Mutating a nanobody against a Legionella anti-anti-sigma factor

Target, the Legionella anti-anti-sigma factor (possibly one domain of it): MNSSSFIPAEHLLFTTVEAERKRLLDYCCSSTGKLLTIDLNKVSQCDSAGLAFLIEFKRLARIYNKQGKIKGITNAIFALAEFCGVDQILVEEHQE

Starting binder, a nanobody (VHH): EVQLVESGGGLVQAGGSLRLSCVASGIGADLSAAAWYRQPPGNERDWVATILRDFTDYADSVKGRFTVSRDNAKNTLYLQMNSLEPEDTATYYCWDIRKDIWGQGTLVTVSS

Backbone model:
């Protein structure tokens, strides 16, 4: 059936991520495959709150015993993740 | 090798305060990227707060009441919880994001 990607709103910011977290929980709970994917293609702004949201996605995927993949990580998002010491978790893949 | 031990939980009246501690021990212990989560009775584990280097962020339900901080010299993460409400009743867990390890949890009960 549907092995769909989660597509966040354009802004992953302190002011917007709480609504996105609820949508993410629904996505992670309802997905039937072993792969959960966030597609950042539409995301134009991401601050540290947005980064924490992406980390929560990785945790949720692990809780549901699934692989969490993040696509479309921009240089800006990666630089922020490197600054915070969490770049490895964002790009880590569990399929070999 | 790294272990996390939470403490500071207990019974407190609504409106009261508690400070939780999460002590990281072992070779390579480092809480530079860490988070607090909580699991209310009969519910799933919910995000509370995250600290990434000097950045902190909080769930809307605790903003302005809870403060996360870290003491690098003691390898300890703190969660200061003020203006506690019965809805804050939960087992609180510490997560070392970089090493992907969790503590055992500390129970907080907020009475009427």
């Amino acid at each position: 059936m549907n092995s769909s990607s989660f597509i966040p709103a354009e802004h992953l910011l302190f002011t917007t991520v709480e609504a996105e977290r609820k949508r993410l929980l629904d996505y992670c709970c309802s997905s039937t495959g072993k792969l959960l994917t966030i597609d950042l293609n539409k995301v134009s702004q991401c601050d540290s709150a947005g980064l924490a949201f992406l980390i929560e996605f990785k945790r949720l995927a692990r809780i549901y015993n699934k692989q969490g993949k993040i696509k479309g990580i921009t240089n800006a998002i990666f630089a922020l993740a490197e600054f915070c010491g969490v770049d490895q978790i964002l790009v880590e893949e569990h399929q070999e | 090798e790294v272990q996390l031990v939470e403490s500071g939980g207990g019974l407190v009246q609504a409106g009261g305060s508690l400070r939780l501690s999460c002590v990281a021990s072992g070779i390579g212990a480092d809480l530079s990227a860490a988070a607090w989560y909580r699991q209310p009775p009969g519910n799933e584990r919910d995000w509370v707060a995250t600290i990434l280097r000097d950045f902190t962020d909080y769930a809307d339900s605790v903003k302005g009441r809870f403060t996360v901080s870290r003491d690098n010299a003691k390898n300890t993460l703190y969660l200061q919880m003020n203006s506690l409400e019965p809805e804050d009743t939960a087992t609180y867990y510490c997560w070392d994001i970089r090493k992907d390890i969790w503590g055992q949890g500390t129970l907080v009960t907020v009475s009427s």

The site considered was mostly helical, taking in target residues V17, E18, R21, S48, A49, L51, A52, F53, I55, E56, R59, R62, L80, F83, C84, V86 and I89, along with F14 and G85 in loops. Residues were numbered sequentially along each chain, not by an antibody scheme. All structures and effects here came from a prediction model, and real binding may differ.

Each variant was made from, and compared with, the best design so far, called the template. The first template was the starting nanobody, which the model could not place reliably on the target.

Variant 1. L52V shortened a hydrophobic side chain in the binder's CDR2, where the leucine had no assignable partner. The variant was predicted to lose affinity for the target. Its placement was also uncertain, so no contact could account for the loss, and the template was kept.

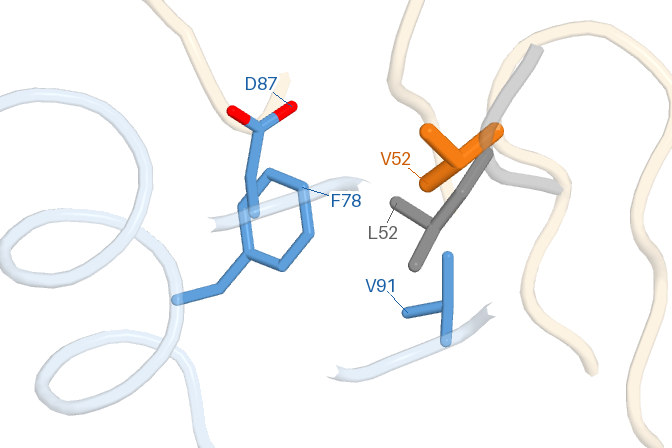
L52V near target F78, D87 and V91, with the old binder laid onto the new pose; the old side chain is gray, the new one orange and target residues blue. Here and below, any dashes link polar atoms that lie close in one sampled model; the discussion ignores those that don't recur across predictions.

Variant 2. R53K exchanged one positive residue for another in CDR2, again with no known contacts for the original. Predicted affinity held steady. The pose remained unresolved, and the conservative mutation was not adopted.

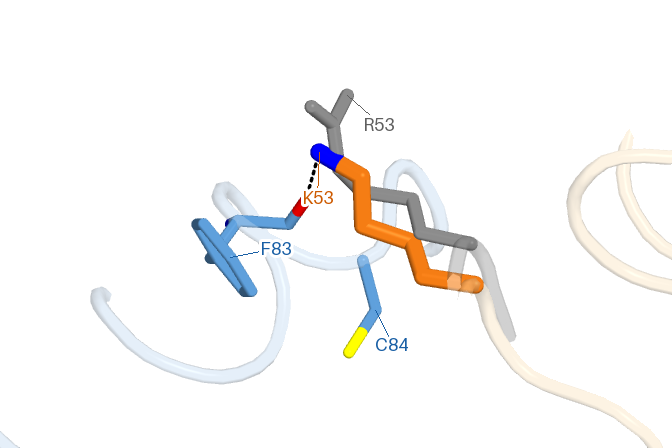
R53K with target F83 and C84.

Variant 3. D100S replaced a CDR3 aspartate, whose partners were unknown, with a small neutral residue. Relative to the template, it weakened the modelled association. The negative charge may have been useful, but no dependable pose was available to show how. D100 stayed.

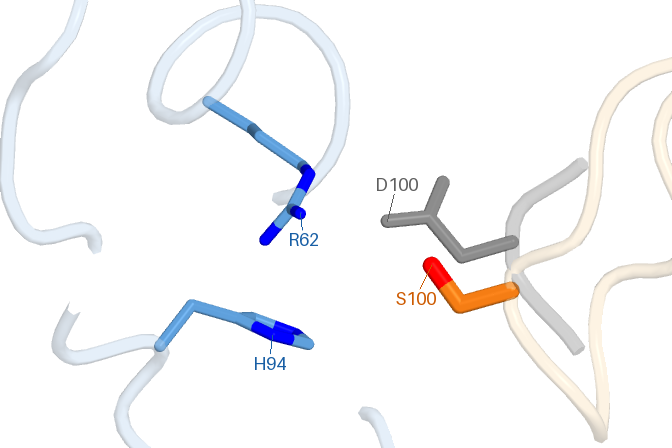
D100S with target R62 and H94.

Variant 4. I97L moved the branch point of a CDR3 side chain that had no defined contacts. Against the template, predicted binding was weaker. The two residues are equal in size and similarly hydrophobic, so shape may have mattered, although the binder's position was still in doubt. I97 was retained.

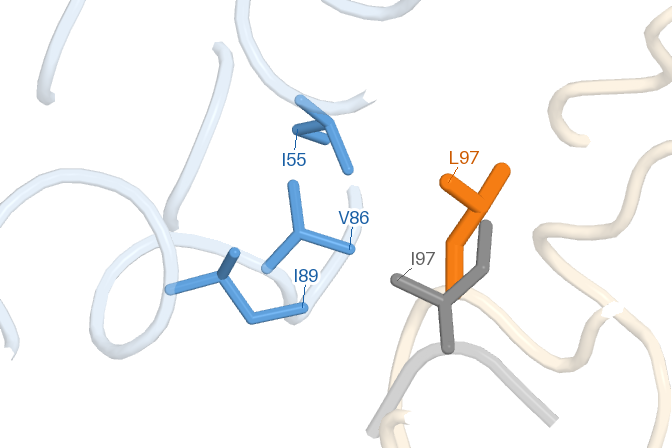
I97L with target I55, V86 and I89.

Variant 5. L52V in CDR2 was combined with W95I and R98W in CDR3, removing one indole ring and introducing another in place of a charge. None of the old residues had established partners. After these mutations, the binder was expected to hold the target more loosely than the template did. No reliable pose emerged, and the loss could not be divided among the three, though L52V had been unfavorable alone. All were dropped.

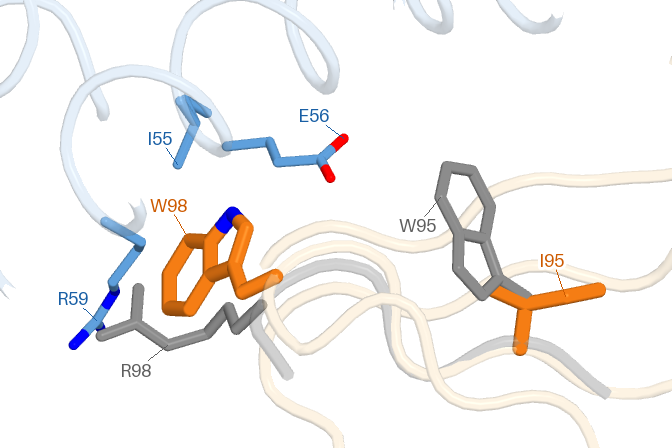
R98W and W95I near target I55, E56 and R59, with the old binder laid onto the new pose.

Variant 6. F55H put a smaller, more polar ring in place of a CDR2 phenylalanine of unknown contacts. The model suggested weaker binding than the template's. The complex stayed too uncertain to explain this, and F55 was kept.

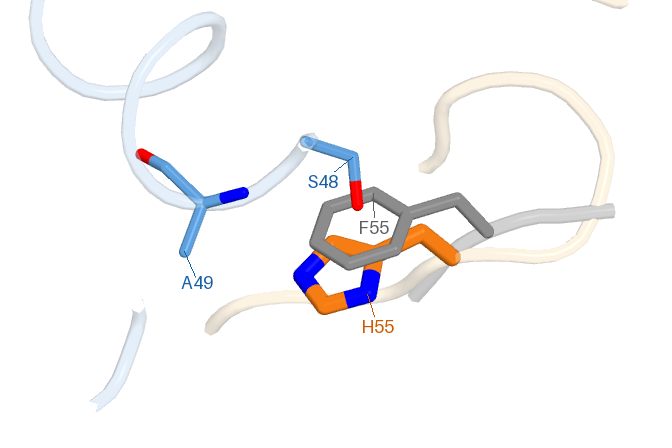
F55H with target S48 and A49.

Variant 7. R53Y replaced the flexible CDR2 arginine, still without an identified partner, with a neutral aromatic residue. The variant was predicted to lose affinity. It had no trustworthy placement from which to infer a cause and was discarded.

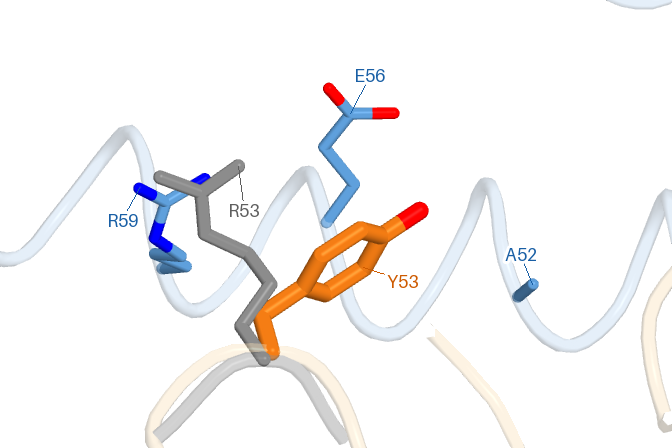
R53Y near target A52, E56 and R59, with the old binder laid onto the new pose.

Variant 8. F55Y added a hydroxyl to the CDR2 ring, whose surroundings remained undefined. Computed affinity fell, and the template stood. Histidine and tyrosine both add polarity, which hinted that this position preferred a nonpolar ring, but there was no firm pose to confirm it.

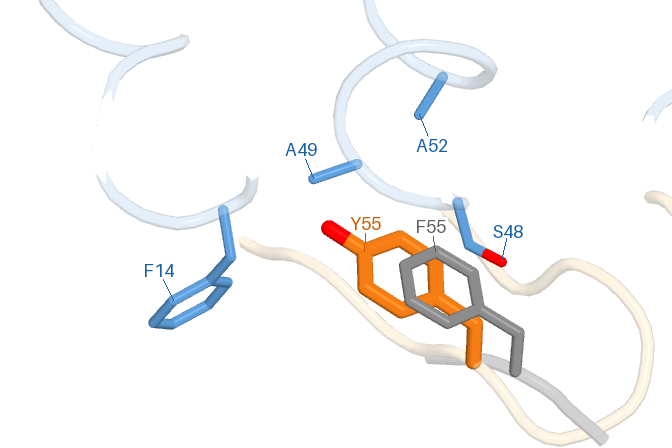
F55Y with target F14, S48, A49 and A52.

Variant 9. L52D introduced a negative charge at the CDR2 leucine, which had no known partner. It weakened the predicted association relative to the template and was rejected. The pose was again uncertain. Taken with valine, the result suggested a need for leucine's length as well as its hydrophobicity.

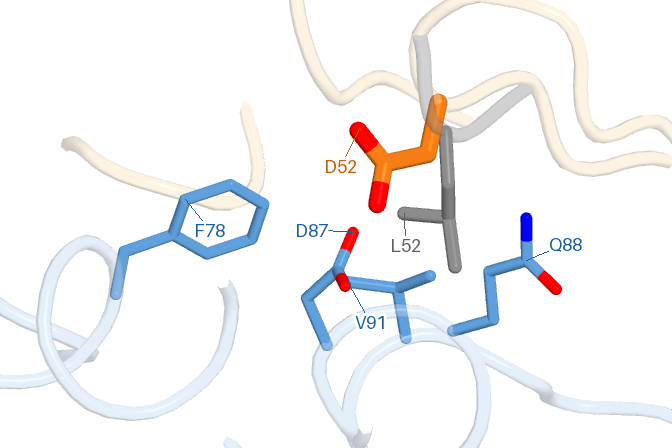
L52D near target F78, D87, Q88 and V91, with the old binder laid onto the new pose.

Variant 10. R53I placed a compact, branched hydrocarbon at the CDR2 position where arginine had no assignable contacts. Against the template, predicted binding was stronger. The model now placed the binder with confidence, with I53 resting against target C84. A small nonpolar side chain may have suited that cysteine better than the long, charged arginine and lysine or the bulky tyrosine. This variant became the template.

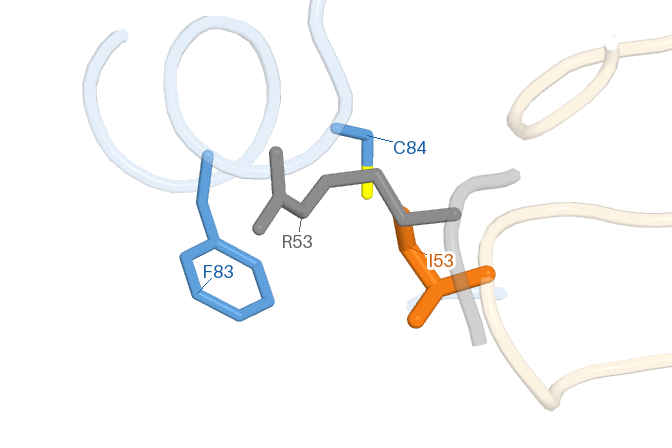
R53I with target F83 and C84.

Variant 11. L52F enlarged the CDR2 leucine, which in the new template lay against target L51, A52 and I55. After the mutation, the binder was expected to hold on far more loosely. The defined pose disappeared, plausibly because a rigid ring could not fit where leucine met the helix. With valine and aspartate also unfavorable earlier, the position appeared selective for size and shape. L52 stayed.

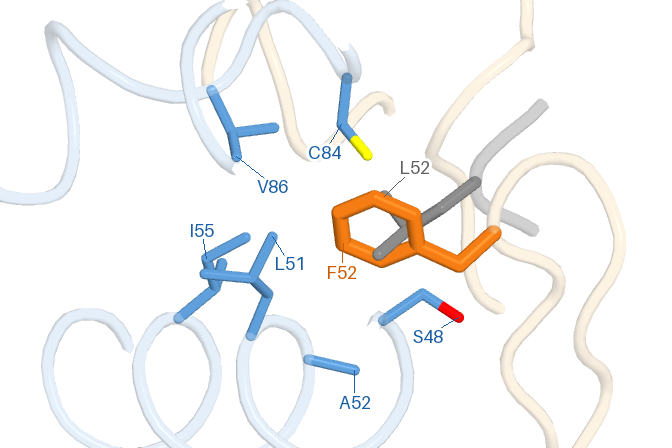
L52F with target S48, L51, A52, I55, C84 and V86.

Variant 12. F55D in CDR2 was made together with R98Q and D100L in CDR3. F55 had contacted target F14, S48 and A49, R98 had lain against G85, and D100 had formed a salt bridge with R62. The model indicated much weaker binding than the template's and could no longer settle on a placement. Putting a charge on a largely nonpolar patch and removing an ion pair were both plausible costs, but they were not separated here. The template was unchanged.

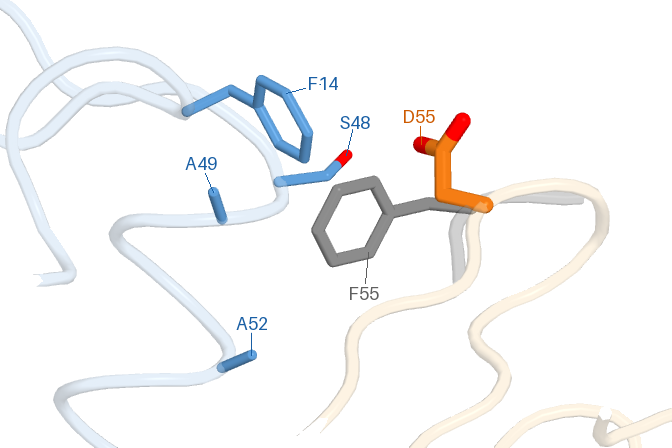
F55D near target F14, S48, A49 and A52, with the variant laid onto the earlier design's pose.

Variant 13. T56Y put a large aromatic side chain on a CDR2 position that had only grazed target F14. The variant was predicted to keep about the template's affinity. The tyrosine found no consistent partner, so the extra bulk probably lay outside the interface. T56 was kept.

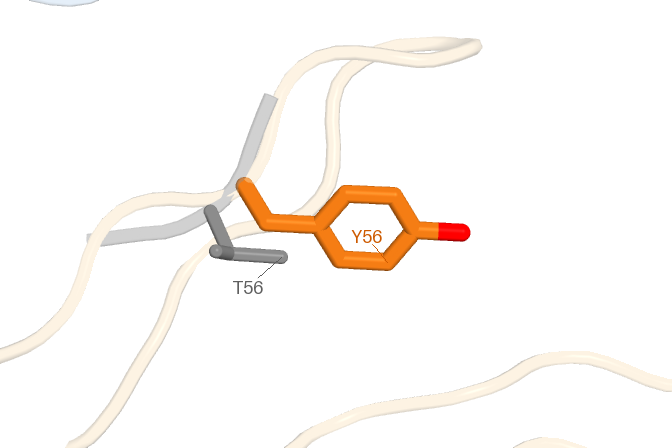
T56Y, with no target residue close enough to be drawn.

Variant 14. D57K reversed a charge in CDR2, while W95V and I97V shrank two CDR3 side chains. D57 had formed a salt bridge with target R21, W95 had contacted I55, R59 and I89, and I97 had contacted I55 and V86. Predicted affinity fell sharply, and the pose became unreliable. Repulsion between lysine and R21, or reduced hydrophobic cover over target I55, could have been responsible; the combination did not distinguish them. None was carried forward.

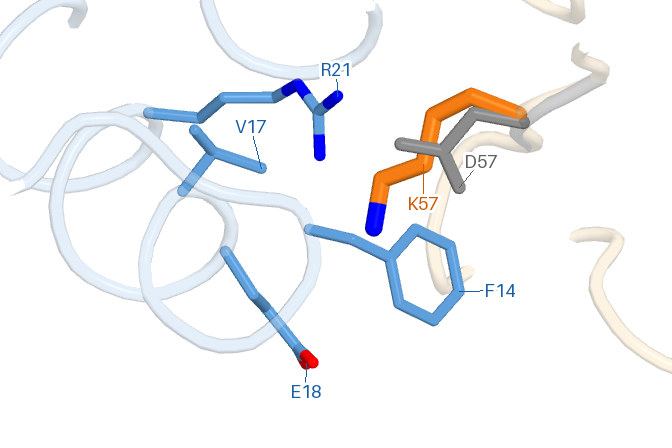
D57K near target F14, V17, E18 and R21, with the variant laid onto the earlier design's pose.

Variant 15. T50F, I53R and D54G were made together in CDR2. T50 had just brushed target A52, I53 had rested against C84, and D54 had no persistent contact. Relative to the template, the three greatly strengthened the predicted association, and the variant became the new template. The pose shifted. F50 lay against target A52 and I55, while the restored R53 contacted F83 and C84 and hydrogen-bonded to the F83 backbone. G54 had no steady partner. Elsewhere, binder D46 gained a salt bridge with target R21, W47 reached A52, and L52 traded A52 for C84, while F55 lost A49 and W95 lost I89. The new ring may have filled space that threonine left empty, and glycine may have eased the loop's turn, but no mutation could be credited alone. Isoleucine's earlier advantage at 53 may have depended on the loop around it.

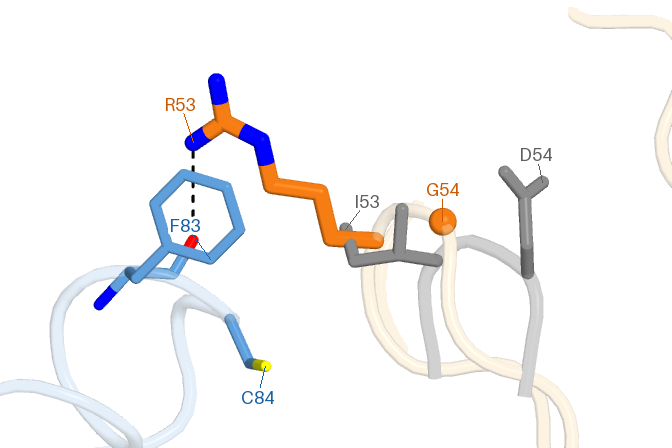
I53R and D54G with target F83 and C84.

Variant 16. D57I made a CDR2 position hydrophobic. In the shifted pose, the aspartate no longer paired with target R21; it lay against S48 and A49, hydrogen-bonding to S48 and the A49 backbone. Against the template, predicted binding was stronger. I57 gave up those hydrogen bonds but kept contact with both residues and reached target F14, while binder D100 added packing against R62. Covering this patch with hydrocarbon was probably more favorable than partly burying a carboxylate. D57I was carried forward.

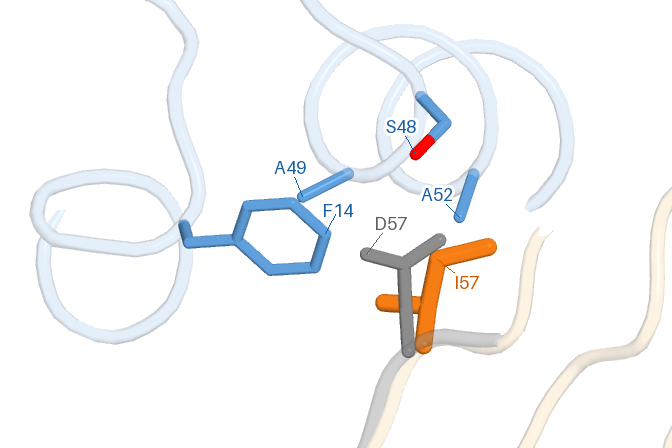
D57I with target F14, S48, A49 and A52.

Variant 17. F50L substituted a smaller aliphatic side chain for the CDR2 ring that spanned target A52 and I55. After the mutation, the binder was expected to hold on more loosely. Leucine still touched A52 but no longer I55. Threonine had also fallen short of I55, suggesting that phenylalanine's reach mattered. F50 was retained.

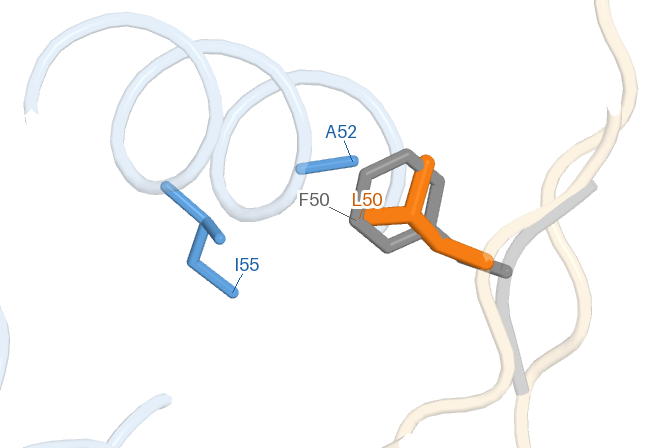
F50L with target A52 and I55.

Variant 18. R53K was tested in the current template, where the CDR2 arginine lay against target F83 and hydrogen-bonded to its backbone. The model suggested binding on par with the template's. Lysine preserved the side-on contact with F83 without the hydrogen bond, implying that this bond contributed little. The template was kept.

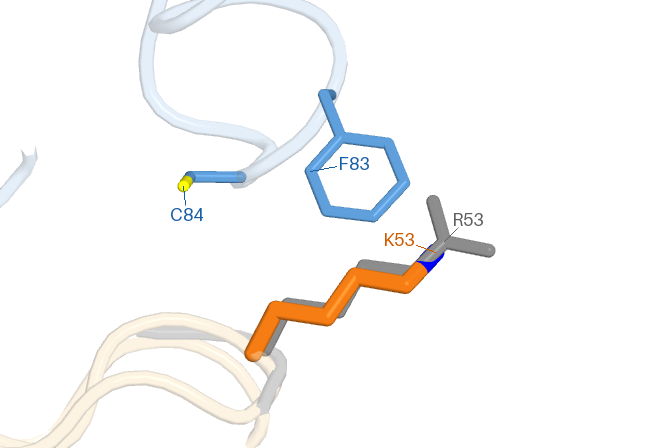
R53K with target F83 and C84.

The best design overall was variant 16, which differed from the start by T50F, D54G and D57I, position 53 having returned to arginine. It had a confidently modelled interface and far stronger predicted binding than the starting nanobody.

Final sequence: EVQLVESGGGLVQAGGSLRLSCVASGIGADLSAAAWYRQPPGNERDWVAFILRGFTIYADSVKGRFTVSRDNAKNTLYLQMNSLEPEDTATYYCWDIRKDIWGQGTLVTVSS

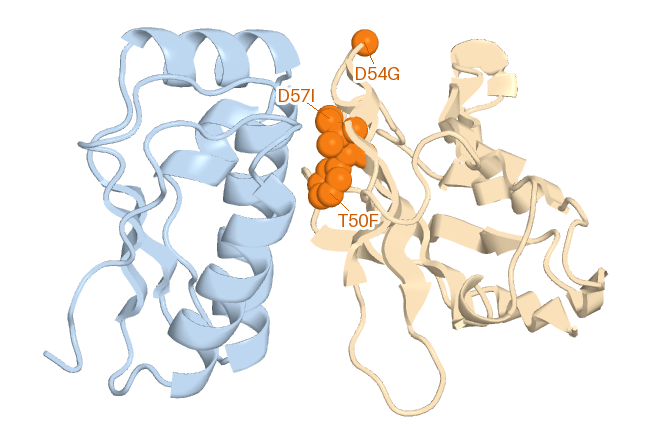
The whole final complex, with the target pale blue, the binder pale orange and side chains that differ from the start as orange spheres.

The predictions favored a closely fitted hydrophobic surface over the target helix bearing L51, A52 and I55. On the binder, this meant phenylalanine at 50 to span A52 and I55, and leucine at 52 against L51, I55 and C84. A nonpolar ring at 55 covered S48, L80, F83 and C84, and isoleucine at 57 covered F14, S48 and A49. From CDR3, W95 and I97 also met I55. Position 53 accepted either arginine or lysine beside F83, while the value of glycine at 54 was never isolated.

Around this core, the modelled interface paired binder D100 with target R62 and D46 with R21, and R98 hydrogen-bonded to the G85 backbone. Framework aromatics took part too, though none was mutated: Y37 hydrogen-bonded to target E56, W47 lay across R21, A52, F53 and E56, and W102 met R59. Binder D46 and D60 sat near the like charges of E56 and E18, at an untested cost.

The predictions argued against shortening, enlarging or charging L52, adding polarity to F55, shrinking F50, reshaping I97 and removing the charge of D100, although several of these were tested only before a reliable pose existed. Extra bulk at 56 brought no predicted gain. At the core, the model favored nonpolar side chains of the right reach, even where one displaced hydrogen bonds.